Interviewer: How does a nanobody grip a mostly helical surface that mixes positive and negative charges with a few hydrophobic side chains? That is the problem posed by this site on bacterial orotidine 5'-phosphate decarboxylase.

The target sequence is: MAKLVLALDFREREKLERILKEVEGAPIWVKVGLEAISAFGLSIISELKEKGFSVFVDMKLHDIPNTVESATRVITKIGADMLNVHCSGGKAMCSAAVFGAKDEVEKLGIKKPYVLGVTVLTSMGVEDLGAIGMRGTTRETVIRLASLGKEAGLDGIVSSAQEIKVLREYFGKDFVILTPGIRPLGNEINDQKRIATPSEAVKSGADFLVVGRPITAASSPKEAVNAILKEIEEAEKS

The starting nanobody is: QVQLVESGGGLVQAEGSLRLSCLVSGDVSDDSLMGWYRQAPGKQREFVARIISDDLIKYADSVRGRFTISKDNSKKTLYLQMGSLQPEDTAVYYCRLVDDDAYWGQGTQVTVSS

Modelled complex:
Amino acid sequence: MAKLVLALDFREREKLERILKEVEGAPIWVKVGLEAISAFGLSIISELKEKGFSVFVDMKLHDIPNTVESATRVITKIGADMLNVHCSGGKAMCSAAVFGAKDEVEKLGIKKPYVLGVTVLTSMGVEDLGAIGMRGTTRETVIRLASLGKEAGLDGIVSSAQEIKVLREYFGKDFVILTPGIRPLGNEINDQKRIATPSEAVKSGADFLVVGRPITAASSPKEAVNAILKEIEEAEKS
Amino acid sequence: QVQLVESGGGLVQAEGSLRLSCLVSGDVSDDSLMGWYRQAPGKQREFVARIISDDLIKYADSVRGRFTISKDNSKKTLYLQMGSLQPEDTAVYYCRLVDDDAYWGQGTQVTVSS
């Protein structure tokens, strides 16, 4: 069953708390990234866990292997259910993250978080990739980096909706795909591009769907969450 | 509209060789994922090999070392070179293409006699 991940991209505590009250009790994941962690510190992770959420810590770790292993142990210990690292940091760095998570949970007797890879940031095109030494198309680079991550023991990757079908075909069912930028049907009025709905992403093979403003800027965030959960459930049955 | 047409199937003796081709018509990108699947009578369709580019290739364990997948973008053709064929390789072989959408060919029969 695919999971809804609510992006909590806030710098102000009052705005965060307002949204959390609206969605309390919902069977969802939440994501905290650099903005929220910079504003509130890592303790926000345990706060969200105490409120009953599963937590994706979206820090995109990228450093030498020993540093990434150490950071991963800290994030795991505080209770993250998912974290990510840049695949471009290399196989040794990605393996260090996997080892840090596994060893830490073994010592603590807790559940291991998903360790996902980041391949190509959505802001980068072919020319940007070339400028940093990456050869080939964006798709080839995504698959190449994802392959490196899988060999290192990563559980899957973060991927745009456009690559879900290729990734699922290439890697099969034992590969986690988390997709940001999902917008429910009915949010198309101001969108000149084809958008990925929850139903489309689920049917293409995504395991986690990240939704931000369609929930946080909705007149009723609670109703927006419930509608998306229903859409996911219906897509799974069809 | 994208269409995939397989050719090169037939009857071959065990330990023999065969080369399958899949001609792609329609507008597809050079970095489309292409592959071969097969289905023996009474069994589910199973993965054989897939390719995006020369360095992004995967094989099923059952065919590794015996089959070689390749793609010629200038000819819009996918190939499967099959060697050391065994009776258990007998199946209908299907071409597959995945980019924004996914497509199947009609299949070509490969029969390996003992």
């Amino acid at each position: 069953m695919a999971k809804l991940v609510l992006a909590l991209d806030f710098r102000e505590r009052e705005k965060l708390e307002r949204i959390l009250k609206e969605v309390e009790g919902a069977p969802i994941w939440v994501k905290v990234g650099l903005e929220a962690i910079s504003a509130f510190g890592l303790s926000i992770i345990s706060e969200l866990k105490e409120k009953g959420f599963s937590v994706f810590v979206d820090m995109k770790l990228h450093d030498i292997p020993n540093t990434v292993e150490s950071a991963t142990r800290v994030i795991t210990k505080i209770g993250a259910d998912m974290l990510n690292v840049h695949c471009s940091g290399g196989k040794a760095m990605c393996s260090a993250a996997v080892f840090g998570a596994k060893d830490e949970v073994e010592k603590l007797g807790i559940k291991k978080p998903y360790v996902l890879g980041v391949t190509v940031l959505t802001s980068m095109g072919v020319e940007d990739l070339g400028a940093i030494g990456m050869r080939g198309t964006t798709r080839e680079t995504v698959i190449r980096l994802a392959s490196l991550g899988k060999e290192a023991g990563l559980d899957g990757i973060v991927s745009s909706a456009q690559e879900i079908k290729v990734l699922r075909e290439y890697f099969g069912k034992d590969f986690v795909i988390l997709t940001p930028g999902i917008r429910p049907l009915g949010n198309e009025i101001n969108d000149q591009k084809r958008i990925a709905t929850p139903s489309e992403a689920v049917k293409s093979g995504a395991d986690f769907l990240v939704v931000g403003r369609p929930i946080t800027a909705a007149s009723s965030p609670k109703e927006a969450v419930n509608a998306i959960l229903k859409e996911i459930e219906e897509a799974e049955k069809s | 509209q994208v269409q995939l047409v397989e050719s090169g199937g037939g009857l071959v003796q065990a330990e023999g060789s065969l080369r399958l081709s899949c001609l792609v018509s329609g507008d597809v990108s050079d970095d489309s994922l292409m592959g071969w699947y097969r289905q023996a009578p009474g069994k589910q369709r199973e993965f054989v090999a897939r390719i995006i580019s020369d360095d992004l290739i995967k094989y099923a364990d059952s065919v590794r070392g015996r089959f070689t997948i390749s793609k010629d973008n200038s000819k819009k053709t996918l190939y499967l070179q099959m060697g050391s064929l065994q009776p258990e390789d007998t199946a209908v072989y299907y071409c597959r293409l995945v980019d924004d959408d996914a497509y199947w060919g009609q299949g070509t029969q490969v029969t390996v006699s003992s």

Designer: It has to complement the charges while covering the nonpolar surface between them. Every structure and outcome here is computed, with no experimental check. Numbering runs sequentially along each chain, without an antibody scheme.

At the start, the binder's L33, I52, L56 and V98 lie against a patch that includes the target's I143, V166 and Y170. Around them, binder D31, D55, R96 and D101 pair with opposite charges on the target.

Interviewer: What does I57F do in the binder's CDR2?

Designer: It scores above the starting design and becomes the current lead. I57 only grazes target Y170, whereas F57 hydrogen-bonds to it through the binder's backbone. The ring cannot make that bond itself, so it may help by shifting the loop.

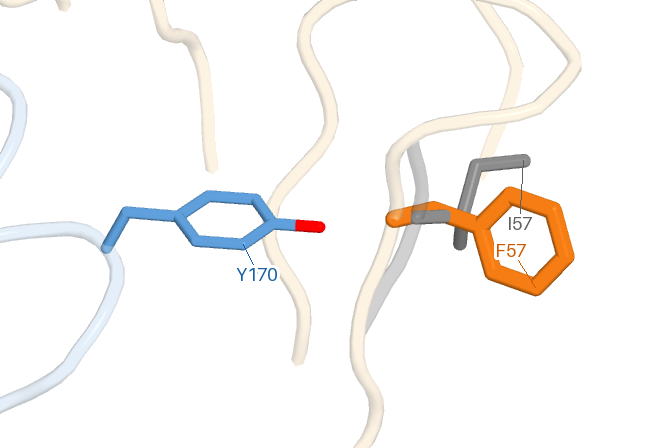
Binder change I57F beside target Y170, with the old side chain in gray, the new one in orange and target residues in blue. In every panel, a dashed line is a polar contact in that particular model; only those that persist from model to model count as bonds in the text.

Interviewer: And K58Q, next door?

Designer: This variant scores above the current lead and replaces it. Both lysine and glutamine rest against target Y170 and hydrogen-bond to its backbone, so the local contacts don't explain the gain. Elsewhere, binder D100 gains a salt bridge to target R139, while binder D31 and R50 lose backbone-mediated hydrogen bonds to R139 and Y170, respectively.

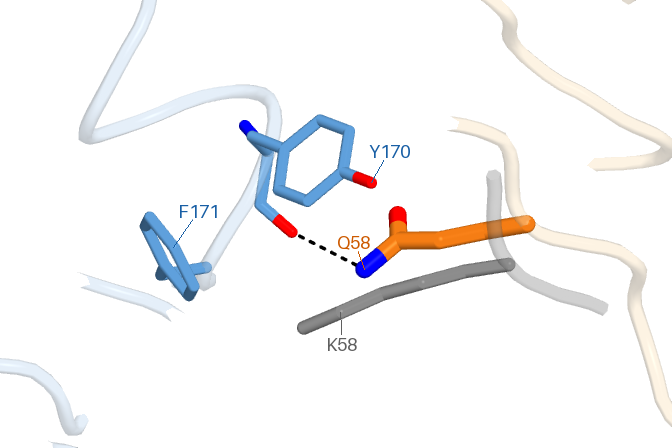
Binder change K58Q with target Y170 and F171.

Interviewer: What about S53Y, also in CDR2?

Designer: It scores far below the current lead. The small serine sits just within reach of target E140 and R144, and with tyrosine the complex has no reliable predicted arrangement. There may be too little room for a ring.

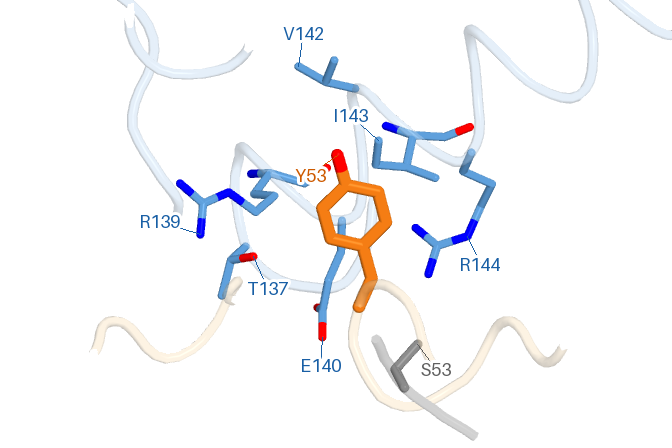
Binder change S53Y, overlaid on the earlier design's pose, with target T137, R139, E140, V142, I143 and R144.

Interviewer: How does D101K fare in CDR3?

Designer: Far below the current lead. D101 forms a salt bridge with target K165, and the variant cannot be placed with confidence. Replacing an attraction with two facing positive charges is the likely cause.

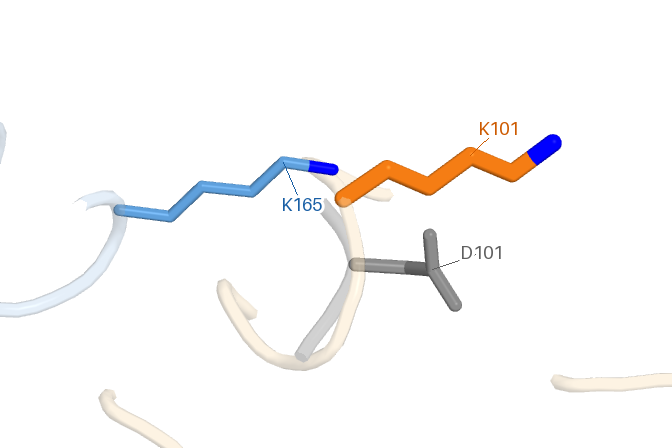
Binder change D101K, overlaid on the earlier design's pose, with target K165.

Interviewer: What happens with V98E in the same loop?

Designer: The variant scores far below the current lead. Valine nestles against target K165, V166 and E169, while glutamate leaves the binding mode uncertain. An acid might seem to suit K165, but it would probably be partly buried, and close to the negative E169.

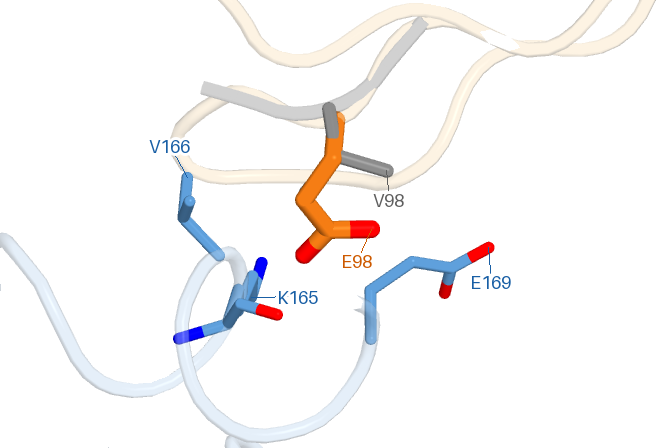
Binder change V98E, overlaid on the earlier design's pose, with target K165, V166 and E169.

Interviewer: And D31P, in CDR1?

Designer: That scores far below the current lead. D31 hydrogen-bonds to target T137, forms a salt bridge with R139, and touches E140. No dependable pose emerges with proline, which lacks the carboxylate and may also distort the loop.

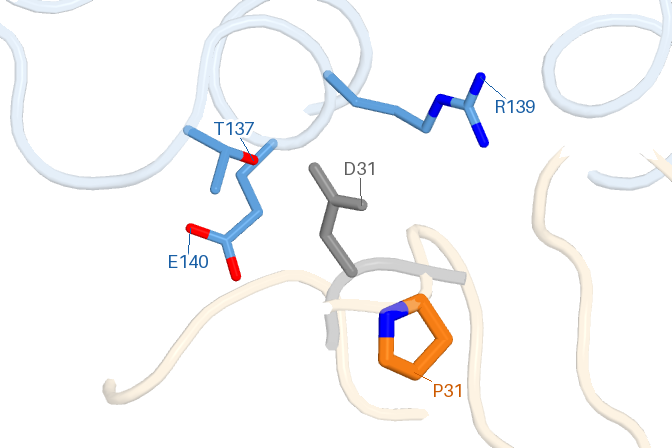
Binder change D31P with target T137, R139 and E140.

Interviewer: What comes of combining S32A/F57W/D100L/D101E?

Designer: Together they score above the current lead, and all four are carried forward. In CDR3, D100's salt bridge to target R139 and backbone hydrogen bond to K165 give way to L100 lying against target Q162. E101 keeps the salt bridge to K165 with a longer side chain.

In CDR1, A32 only brushes target R139, as serine does, and binder D31 regains its backbone hydrogen bond to that arginine. W57 loses the hydrogen bond to target Y170, so that bond appears dispensable. No single change can take the credit.

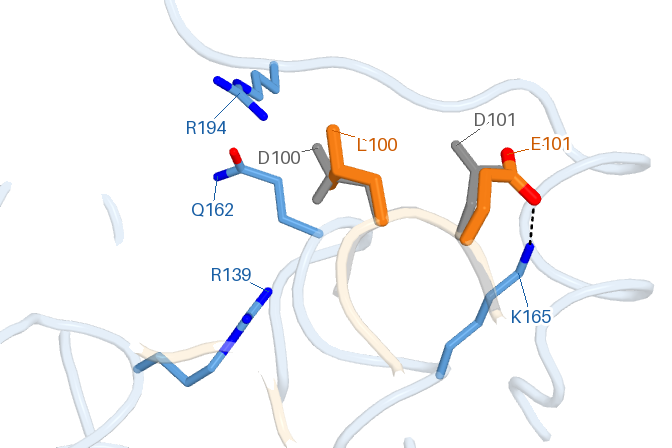
Binder changes D100L/D101E with target R139, Q162, K165 and R194.

Interviewer: Where does L56Q, in CDR2, land?

Designer: Far below the new lead. Leucine lies across target E140, I143 and R144. Glutamine keeps the first two contacts and adds a hydrogen bond to the backbone of E140, but it leaves R144, and binder D55 loses its salt bridge there too. The extra hydrogen bond seems poor compensation for a hydrophobic fit.

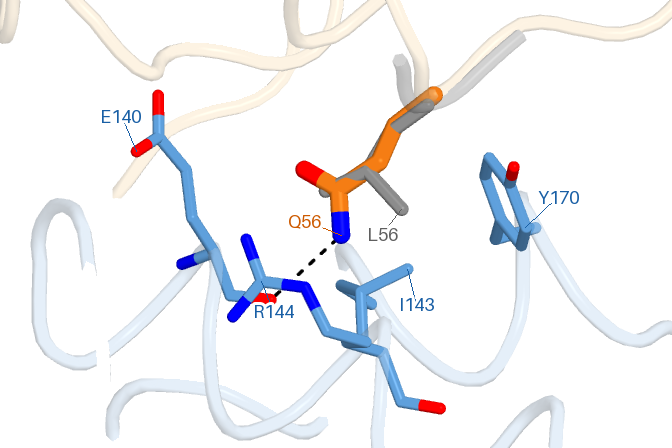
Binder change L56Q with target E140, I143, R144 and Y170.

Interviewer: What about L33F/R50P/L56E/L100I?

Designer: The set scores far below the current lead, with no trustworthy pose. In the lead, binder L33 sits against target V166, E169 and Y170, and binder R50 hydrogen-bonds to E169's backbone while touching Y170. Phenylalanine could crowd the first site, and proline cannot donate that bond. E56 would put a charge by target I143, and I100 would alter the shape facing Q162. Any of these could contribute.

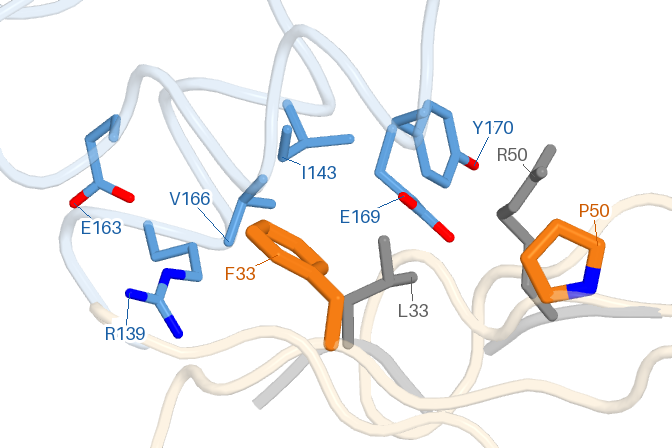
Binder changes L33F/R50P, overlaid on the earlier design's pose, with target R139, I143, E163, V166, E169 and Y170.

Interviewer: And L56S alone?

Designer: It scores far below the current lead. Serine gives up leucine's packing and only skims target I143 and Y170. Binder S53 now touches target E140, and binder D55 gains a salt bridge to R135, but these evidently fall short. Taken with glutamine, this suggests that position 56 needs nonpolar bulk.

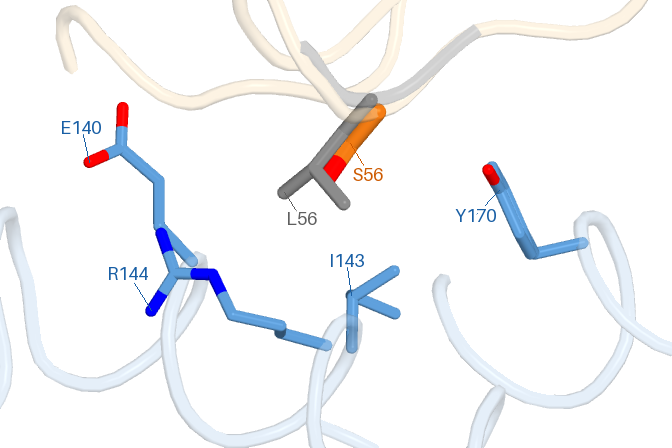
Binder change L56S with target E140, I143, R144 and Y170.

Interviewer: How does L33D/W57N/V98F/D99S do?

Designer: This variant scores far below the current lead, and its placement is unresolved. D33 would bring an acid next to target E169, and F98 would put a ring where valine fits. S99 cannot keep the salt bridge that binder D99 makes with target R139 in the lead. N57 replaces a residue with little target contact. The first three are plausible causes, but their effects can't be separated.

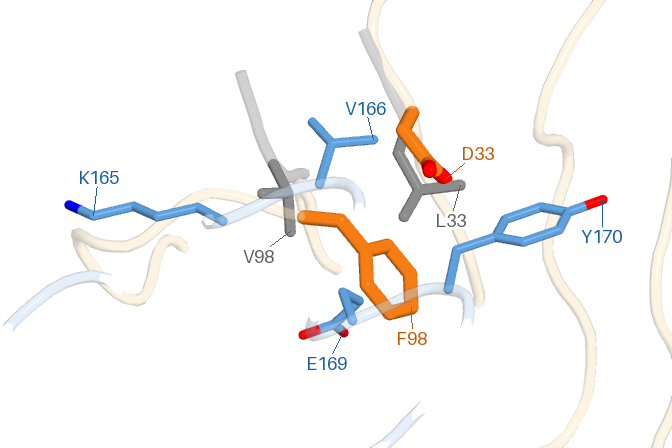
Binder changes L33D/V98F, overlaid on the earlier design's pose, with target K165, V166, E169 and Y170.

Interviewer: What does D55Y do in CDR2?

Designer: It scores below the current lead. Aspartate pairs with target R144, whereas tyrosine finds no lasting contact. Binder S53 picks up a hydrogen bond to target E140, which apparently doesn't replace the lost charge pair.

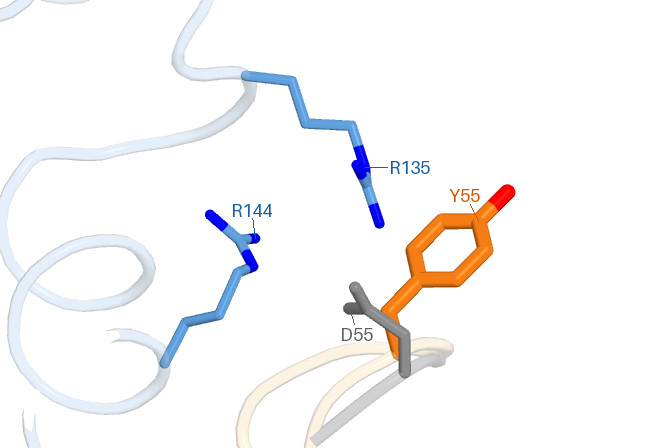
Binder change D55Y with target R135 and R144.

Interviewer: And D31Y/A32S/D55K/L100W?

Designer: The combination scores far below the current lead. Y31 still touches target T137 and keeps the backbone hydrogen bond to R139, but loses the salt bridge and the hydrogen bond to T137. Position 32 still just brushes R139. K55 holds no steady contact, and binder L56 slips off target R144.

There are gains: W100 reaches target A161, Q162 and R194 and makes a backbone hydrogen bond to K165, and binder S53 bonds to E140. Losing two acids that face arginines may outweigh these, though the changes aren't isolated.

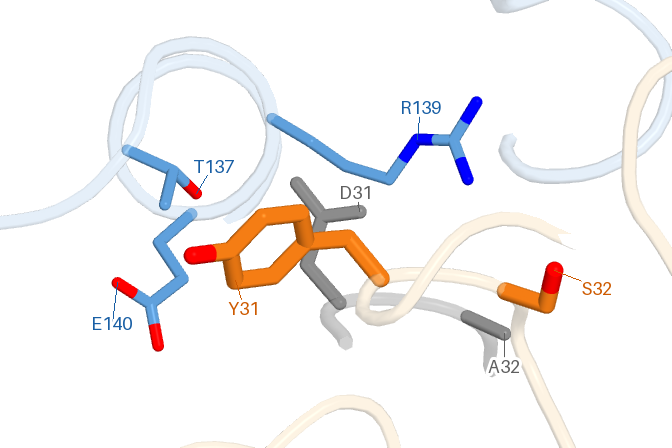
Binder changes D31Y/A32S with target T137, R139 and E140.

Interviewer: What about Q58K, restoring the original lysine?

Designer: It scores below the current lead. Both residues make the same contacts with target Y170, and binder D55 even gains a salt bridge to R135. Glutamine is thus preferred in two backgrounds, for reasons the contacts don't reveal.

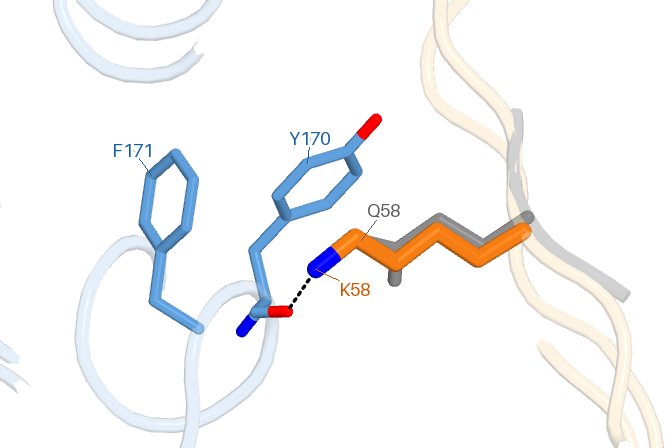
Binder change Q58K with target Y170 and F171.

Interviewer: Which design comes out best overall?

Designer: The one carrying S32A/I57W/K58Q/D100L/D101E. It scores far above the start, and its interface is predicted with confidence.

Its sequence is: QVQLVESGGGLVQAEGSLRLSCLVSGDVSDDALMGWYRQAPGKQREFVARIISDDLWQYADSVRGRFTISKDNSKKTLYLQMGSLQPEDTAVYYCRLVDLEAYWGQGTQVTVSS

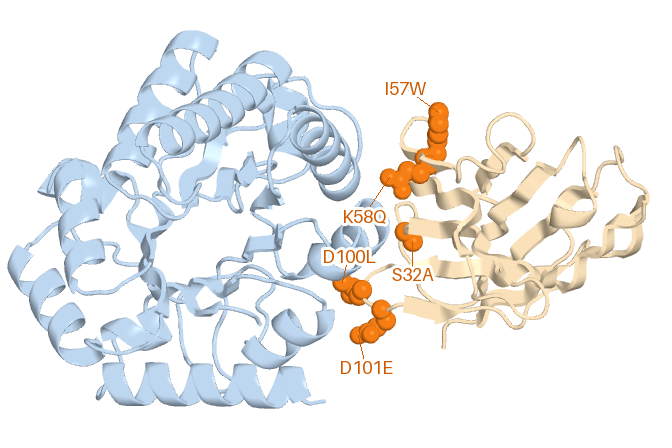
The final complex, with the target in pale blue, the binder in pale orange and side chains that differ from the start as orange spheres.

Interviewer: So what does this target want from a binder?

Designer: The predictions favor an aliphatic center ringed by matched charges. Binder L56 and I52 cover target I143, while L33 and V98 cover V166, with the clearest evidence at 56 and 98. Acids at binder positions 31 and 99 meet target R139, one at 55 meets R144, and one at 101 meets K165.

Binder Y37, R50 and R96 supply polar partners for target E169, though none is varied alone. Glutamine is preferred to lysine at 58, beside target Y170. A32, W57 and L100 are supported only as part of a group.

The predictions argue against polar replacements at 56, an acid at 98, a bulky ring at 53, proline at 31, and giving up the negative charge at 55 or 101.